Scientist: How does a nanobody grip a surface that is part oily helix and part exposed strand? The target is acetolactate synthase from Candidatus Kaiserbacteria, possibly just one domain of it.

The target sequence is: MRYEIRITSENAPGTLYRIAGTMLRKKINIESLHVQEIDPVRHLSQFTIEIFLEPDLMEKLIKQIQRIVEVTEAKYLAIGENGKA

The starting nanobody is: EVQLVESGGGLVQPGGSLRLSCAASGFTISSYTMAWFRQAPGKEREGVSGILSLVGMPYYADSVKGRFTISSDNAKNTVYLQMNSLRPEDTAVYYCARSKRMMIGNLDSTSYWYWGKGTLVTVSS

Structure prediction before any mutation:
Amino acid sequence: MRYEIRITSENAPGTLYRIAGTMLRKKINIESLHVQEIDPVRHLSQFTIEIFLEPDLMEKLIKQIQRIVEVTEAKYLAIGENGKA
Amino acid sequence: EVQLVESGGGLVQPGGSLRLSCAASGFTISSYTMAWFRQAPGKEREGVSGILSLVGMPYYADSVKGRFTISSDNAKNTVYLQMNSLRPEDTAVYYCARSKRMMIGNLDSTSYWYWGKGTLVTVSS
């Protein structure tokens, strides 16, 4: 399953490093990554990440991301089934 | 104009070390994923290592993990590949490449749009 993950967080460099490290340890490629500052006063950024992952594992992954202290919101959406097996 | 210039290739004995450099111009490496690929004679080009330069997150092909270290110096707009414990099967032309967009873990050559001319590494007795 192809997923889009949207993450809102403080400490964008530190949060990105932690998420990327987690993905690599789980052997999950980040196929696309975009980072945008959405609130300069609060120093909040949004990550938009595309991955391929099994549905059962996606629910476990999003819960792990949501536990990161700098992350204020994390959610995902299925966006296709056309990933390479 | 995007340019990638590799250097540091040469002849080395098995067990030896080399350090490759890729000087980038025309763009800022911290906005992309940078990677090294290699192509041995008669073989397909294969991914070696990548780095998300924004945060310095490295990634390696299994065949080189533990022996090669990718790094970046964003102030110098340069990517490095430290190659240790070299083997004859590491003999190849090594290419620096820049991704289409930021990514991690992807070493498929079709995801990389800009390429240097390569530097030859020969590992032989």

Colleague: It has to cover nonpolar side chains while satisfying polar backbone groups. The target's helical face presents P13, L16, Y17, A20, G21 and L24, followed by a loop with N29 and I30 and a strand with E31, S32, L33 and V35. Numbering is sequential along each chain, with no antibody scheme. All structures and binding outcomes here are computed, not measured.

Scientist: Where does the nanobody sit initially?

Colleague: Its CDR2 loop covers the helix with L52, V55, M57 and Y59. In CDR3, R101 touches target S32, N106 hydrogen-bonds to target E31, and M102 and I104 form backbone hydrogen bonds with target L33 and I30, respectively.

Scientist: What does the nanobody mutation M102V do?

Colleague: It is expected to reduce affinity sharply. M102 rests against target L33 as well as bonding to its backbone, whereas the valine candidate has no reliable placement. A short, branched side chain may fit poorly here.

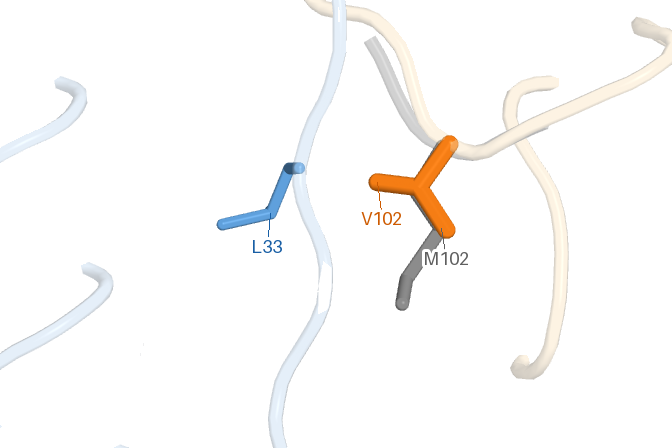
M102V is overlaid on the earlier pose near target L33, with the old side chain gray, the new one orange and target residues blue. Throughout, dashed lines are the polar contacts of just the one model drawn; the text counts only contacts that most of the models share.

Scientist: And M102I?

Colleague: Predicted affinity falls steeply, and the pose is again uncertain. Isoleucine is about as bulky as methionine, so nonpolar volume seems insufficient. Like valine, it branches next to the backbone, which may crowd the pairing with target L33.

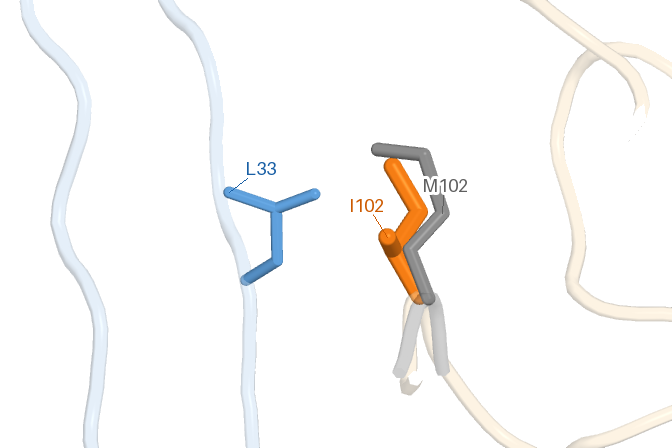
M102I is overlaid on the earlier pose beside target L33.

Scientist: What about I104L?

Colleague: That candidate is predicted to bind much more tightly and becomes the working design. Leucine keeps the contacts with target A20, L24 and I30 and the backbone bond to I30. Elsewhere, nanobody L52 shifts from target L16 to L33, nanobody L54 picks up L16, and N106 loses its bond to target E31. Moving the branch outward may let both loops settle differently, though the contacts alone don't explain so large a gain.

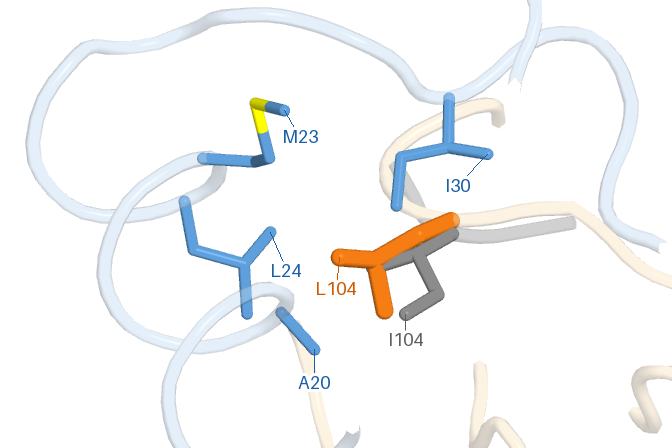
I104L is shown among target A20, M23, L24 and I30.

Scientist: How do V55I, M57F and S111K fare together?

Colleague: Predicted binding is essentially unchanged, so none is kept. Position 55 still touches target P13, L16 and Y17, and position 57 still covers target Y17, A20, G21 and L24. The helix seems to have room for larger nonpolar groups. Position 111, in CDR3, makes no lasting contact either way.

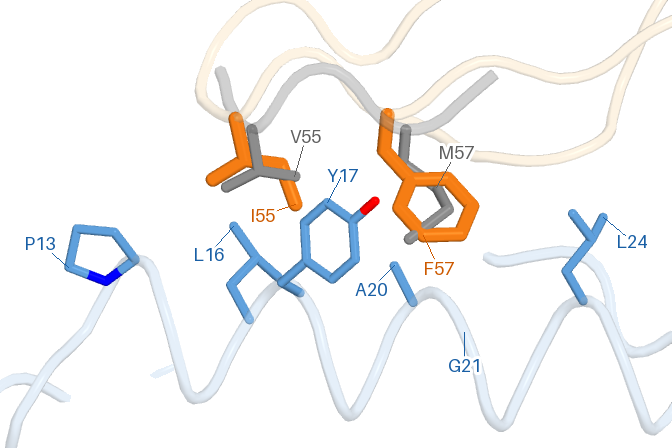
V55I and M57F are shown against target P13, L16, Y17, A20, G21 and L24.

Scientist: And M57F alone?

Colleague: It is about level by the score and is not adopted. The ring covers the same helix residues as methionine, plausibly because target A20 and G21 are small enough to leave a flat surface. Nanobody L52 regains target L16, with no evident benefit.

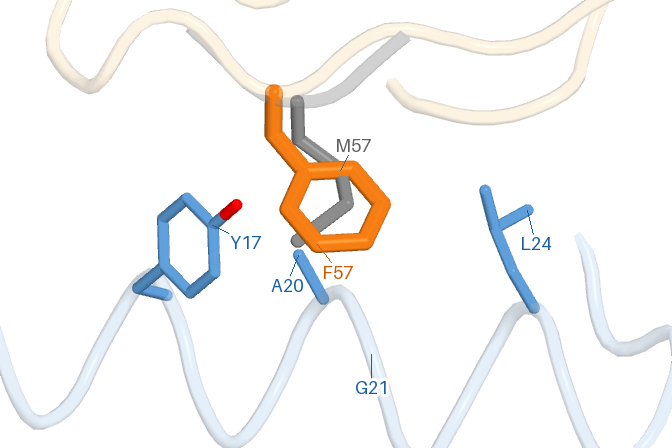
M57F is shown beside target Y17, A20, G21 and L24.

Scientist: What happens with L52G and L54F?

Colleague: Predicted binding is greatly reduced. These CDR2 leucines touch target L33 and L16, respectively, and the candidate has no trustworthy pose. Glycine could leave a gap and phenylalanine could crowd the helix, but their effects can't be separated.

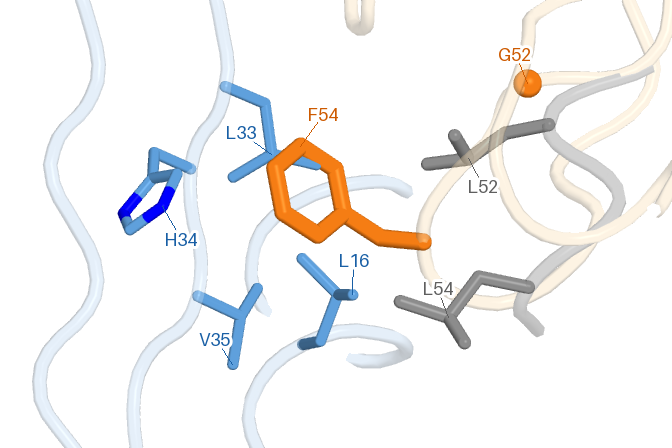
L52G and L54F are overlaid on the earlier pose near target L16, L33, H34 and V35.

Scientist: What about M102Q?

Colleague: The candidate is far inferior by the score, with no dependable pose. Glutamine is unbranched near the backbone, like methionine, but brings a polar amide toward target L33. That may be costly in this design's arrangement of the loops.

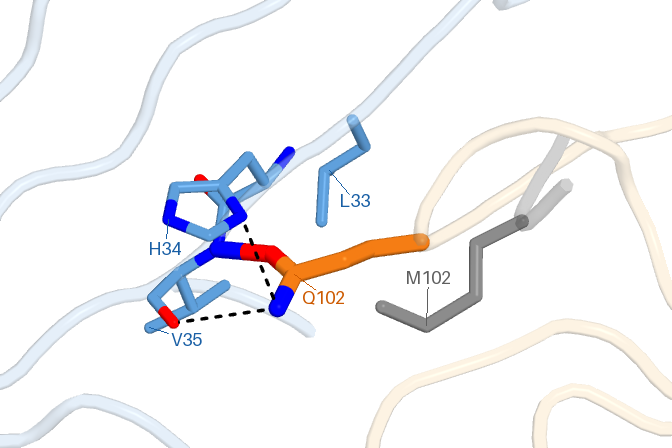
M102Q is shown near target L33, H34 and V35.

Scientist: Take L52F, R101G and G105P.

Colleague: Together they are expected to reduce affinity severely, and the placement is unresolved. They enlarge the residue against target L33, remove the side chain against target S32, and stiffen CDR3 where glycine only brushes target L24 and N29. Any of these could disturb the fit.

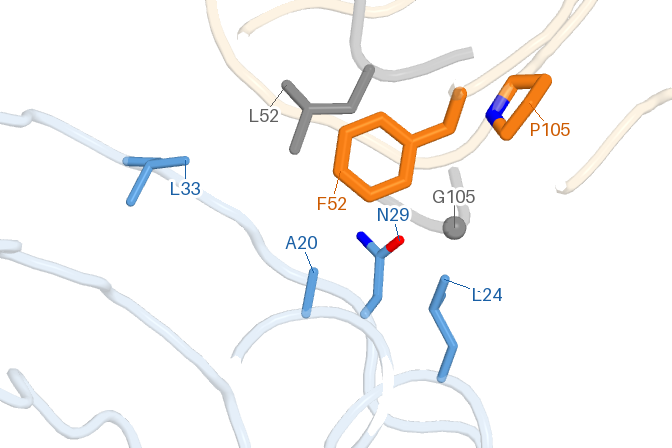
L52F and G105P are shown with target A20, L24, N29 and L33.

Scientist: And L52D, L54M and M102T?

Colleague: Predicted affinity drops a long way, leaving no credible pose. Both nanobody residues against target L33 become smaller and polar, one of them charged, which plausibly suits that leucine badly. Methionine in place of the leucine touching target L16 looks milder, but is not isolated.

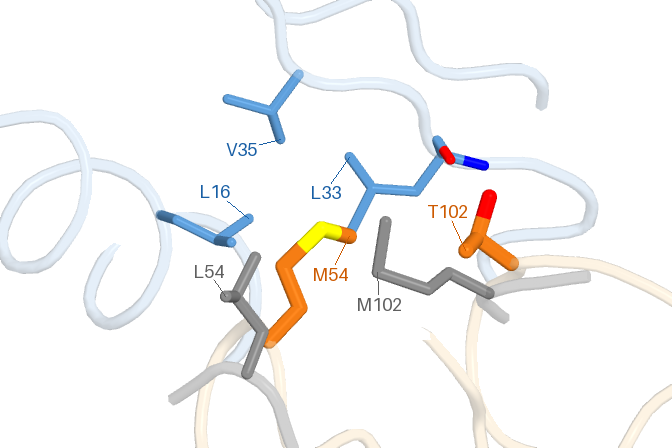
M102T and L54M are overlaid on the earlier pose near target L16, L33 and V35.

Scientist: How about P58V, Y59L and L104F?

Colleague: This candidate is predicted to bind far more weakly, and its position is uncertain. All three original residues lie near target L24, though P58 only grazes it. A ring at 104 may be too large for the space between target A20, L24 and I30, but the CDR2 mutations could also be responsible.

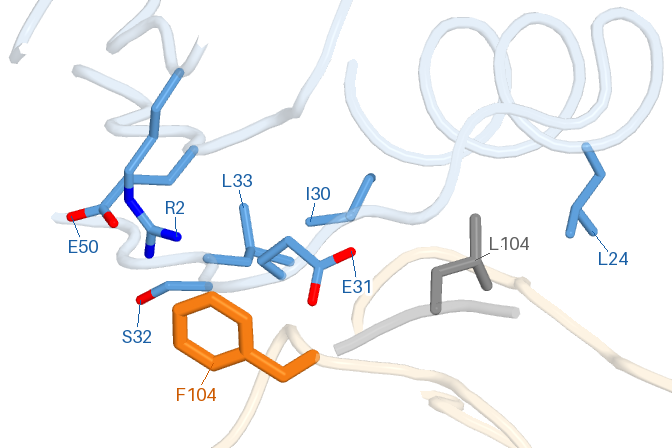
L104F is overlaid on the earlier pose near target L24, I30, E31, S32 and L33.

Scientist: What do P58A, R101E and L104I give?

Colleague: A large fall in predicted affinity. Returning to isoleucine undoes the earlier gain, yet the starting design has a defined pose and this candidate lacks one. The other mutations therefore probably contribute, perhaps by loosening CDR2 or placing a negative charge near target S32 and the acidic E31.

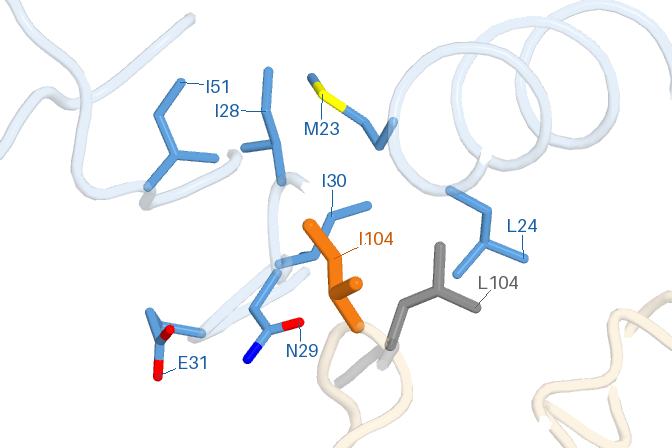
L104I is overlaid on the earlier pose among target M23, L24, I28, N29, I30, E31 and I51.

Scientist: And R101N with M102V?

Colleague: Predicted binding is much reduced. The original pair lies along target S32 and L33, and no convincing pose survives their replacement. M102V alone is already damaging in the starting design, so this says little about asparagine.

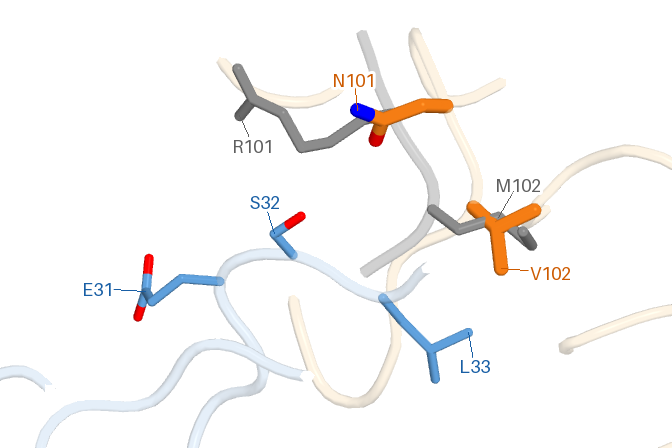
R101N and M102V are shown along target E31, S32 and L33.

Scientist: What about V55I with R101S?

Colleague: That pair is greatly inferior by the score, and cannot be placed reliably. Since I55 keeps its helix contacts in the earlier combination, suspicion falls on R101S. Serine may be too short to replace arginine against target S32.

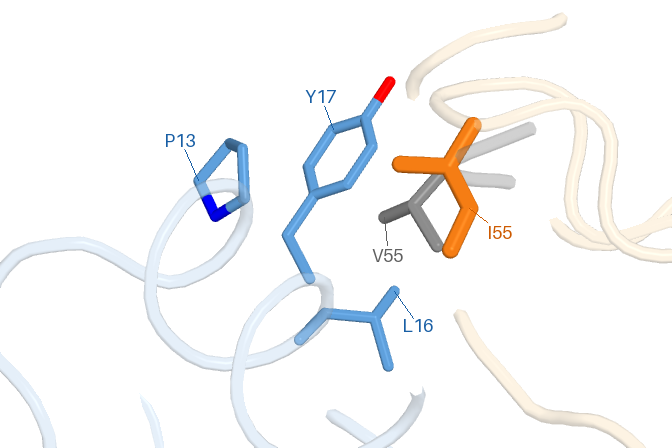
V55I is shown beside target P13, L16 and Y17.

Scientist: Consider Y59F, L104Y and G105L.

Colleague: They are expected to reduce affinity substantially, with the pose left in doubt. Y59F removes only a hydroxyl from the ring against target L24. The other two add bulk near target L24, N29 and I30, so crowding is a plausible but unproven cause.

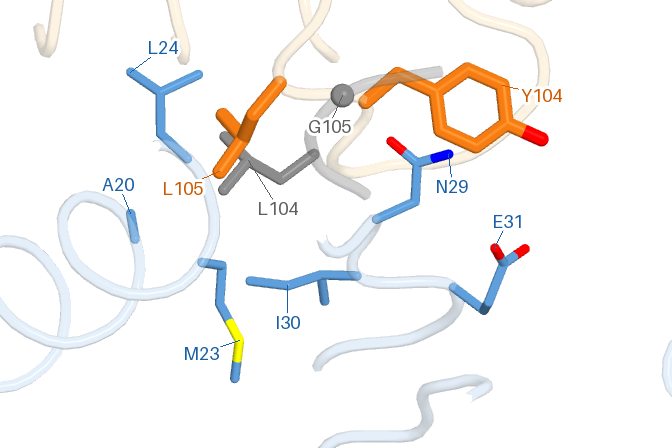
L104Y and G105L are shown with target A20, M23, L24, N29, I30 and E31.

Scientist: And P58V, Y59I and R101N?

Colleague: Predicted affinity falls heavily, and no clear pose emerges. The candidate gives up the ring against target L24, the proline beside that ring and the arginine against target S32. With both loops altered, the blame can't be assigned.

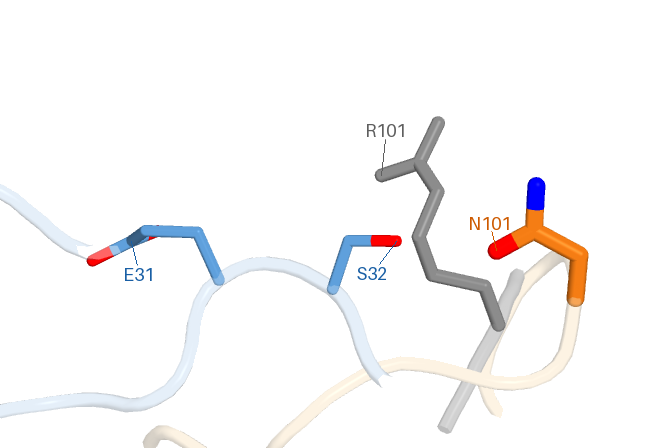
R101N is overlaid on the earlier pose near target E31 and S32.

Scientist: What about L104I with G105N?

Colleague: The candidate is predicted to bind much more weakly. Restoring isoleucine beside target A20, L24 and I30 could account for much of that. The pose also becomes unreliable, hinting that glycine's small size or flexibility matters near target N29.

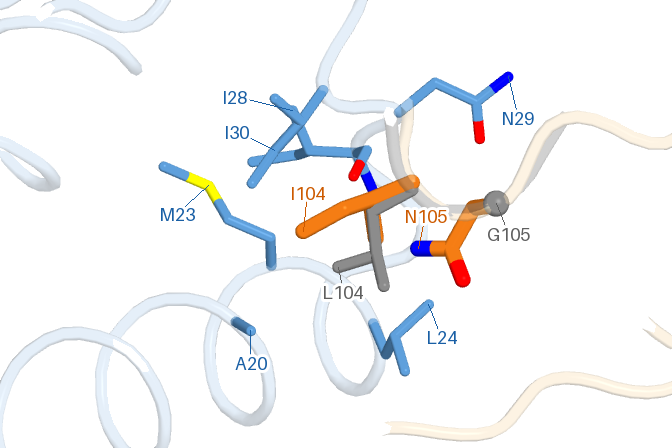
L104I and G105N are overlaid on the earlier pose near target A20, M23, L24, I28, N29 and I30.

Scientist: And R101S with N106Y?

Colleague: Predicted binding is strongly reduced, without a settled pose. In the working design N106 only skims target N29 and E31, and tyrosine may not fit there. Losing arginine against target S32 could equally explain it.

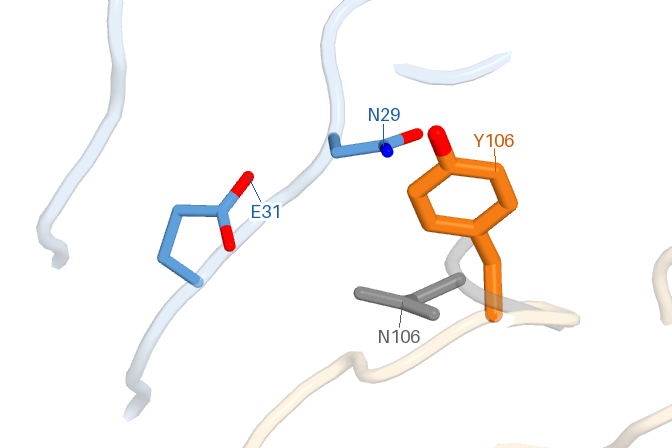
N106Y is overlaid on the earlier pose beside target N29 and E31.

Scientist: What happens with M57F, M102Q and L104V?

Colleague: Predicted affinity rises, and this becomes the working design. F57 covers the same helix patch, and Q102 keeps both the contact and the backbone bond with target L33. V104 gives up target L24 but retains A20, I30 and the backbone bond. Nanobody L52 regains target L16, and N106 bonds to target E31 again.

Scientist: Yet M57F alone is neutral and M102Q alone is damaging.

Colleague: Yes, so the effects appear to depend on one another. A smaller residue at 104 might let CDR3 settle in a way that accommodates glutamine, but L104V never appears alone, so the credit belongs to the combination.

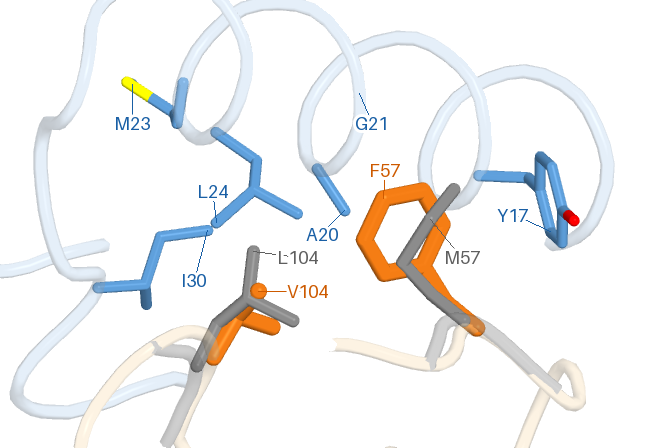
M57F and L104V are shown among target Y17, A20, G21, M23, L24 and I30.

Scientist: And V55I with W113E?

Colleague: The pair is expected to enhance affinity and is carried forward. I55 touches target P13, L16 and Y17 as valine does, perhaps filling the space more fully. Position 113, in CDR3, has no persistent target contact before or after, so any effect is probably indirect. The contacts don't reveal which mutation helps.

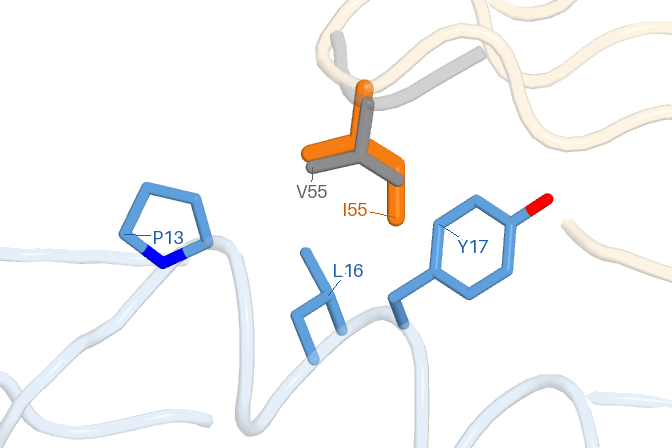
V55I is shown against target P13, L16 and Y17.

Scientist: Which design is best overall?

Colleague: That last candidate, which carries V55I, M57F, M102Q, I104V and W113E relative to the start. It has a confidently modelled interface and is predicted to bind far more tightly than the starting nanobody.

Its sequence is: EVQLVESGGGLVQPGGSLRLSCAASGFTISSYTMAWFRQAPGKEREGVSGILSLIGFPYYADSVKGRFTISSDNAKNTVYLQMNSLRPEDTAVYYCARSKRQMVGNLDSTSYEYWGKGTLVTVSS

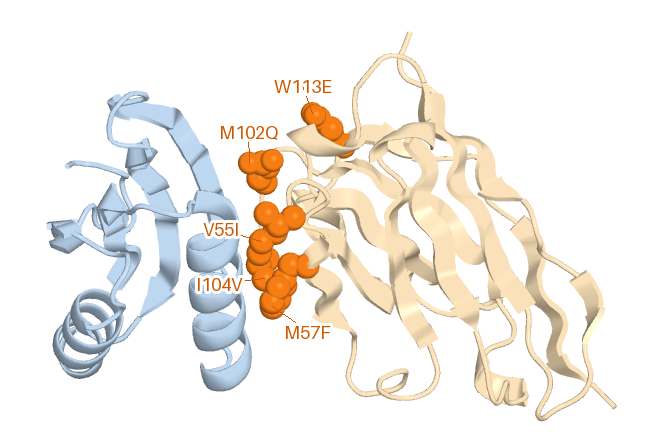
The whole final complex is shown with the target pale blue, the binder pale orange and the side chains that differ from the start as orange spheres.

Scientist: So what does this target want from a binder?

Colleague: The predictions favor nonpolar cover over the helix: nanobody I55 against target P13, L16 and Y17, methionine or phenylalanine at 57 over target A20 and G21, and Y59 against target L24. Nanobody L52 extends that cover to target L33.

Along the target's loop and strand, they favor backbone hydrogen bonds from nanobody 102 to L33 and from 104 to I30. Position 102 suits a long side chain unbranched near the backbone, with glutamine accepted only alongside F57 and V104. Position 104 suits an aliphatic residue, leucine or, in that combination, valine. In the final model, nanobody R101 touches target S32, M103 lies against target E31, and N106 hydrogen-bonds to E31.

They argue against valine or isoleucine at 102. More tentatively, because these mutations only appear in groups, they disfavor rings at 104 and replacing L52, P58, Y59, R101 or G105.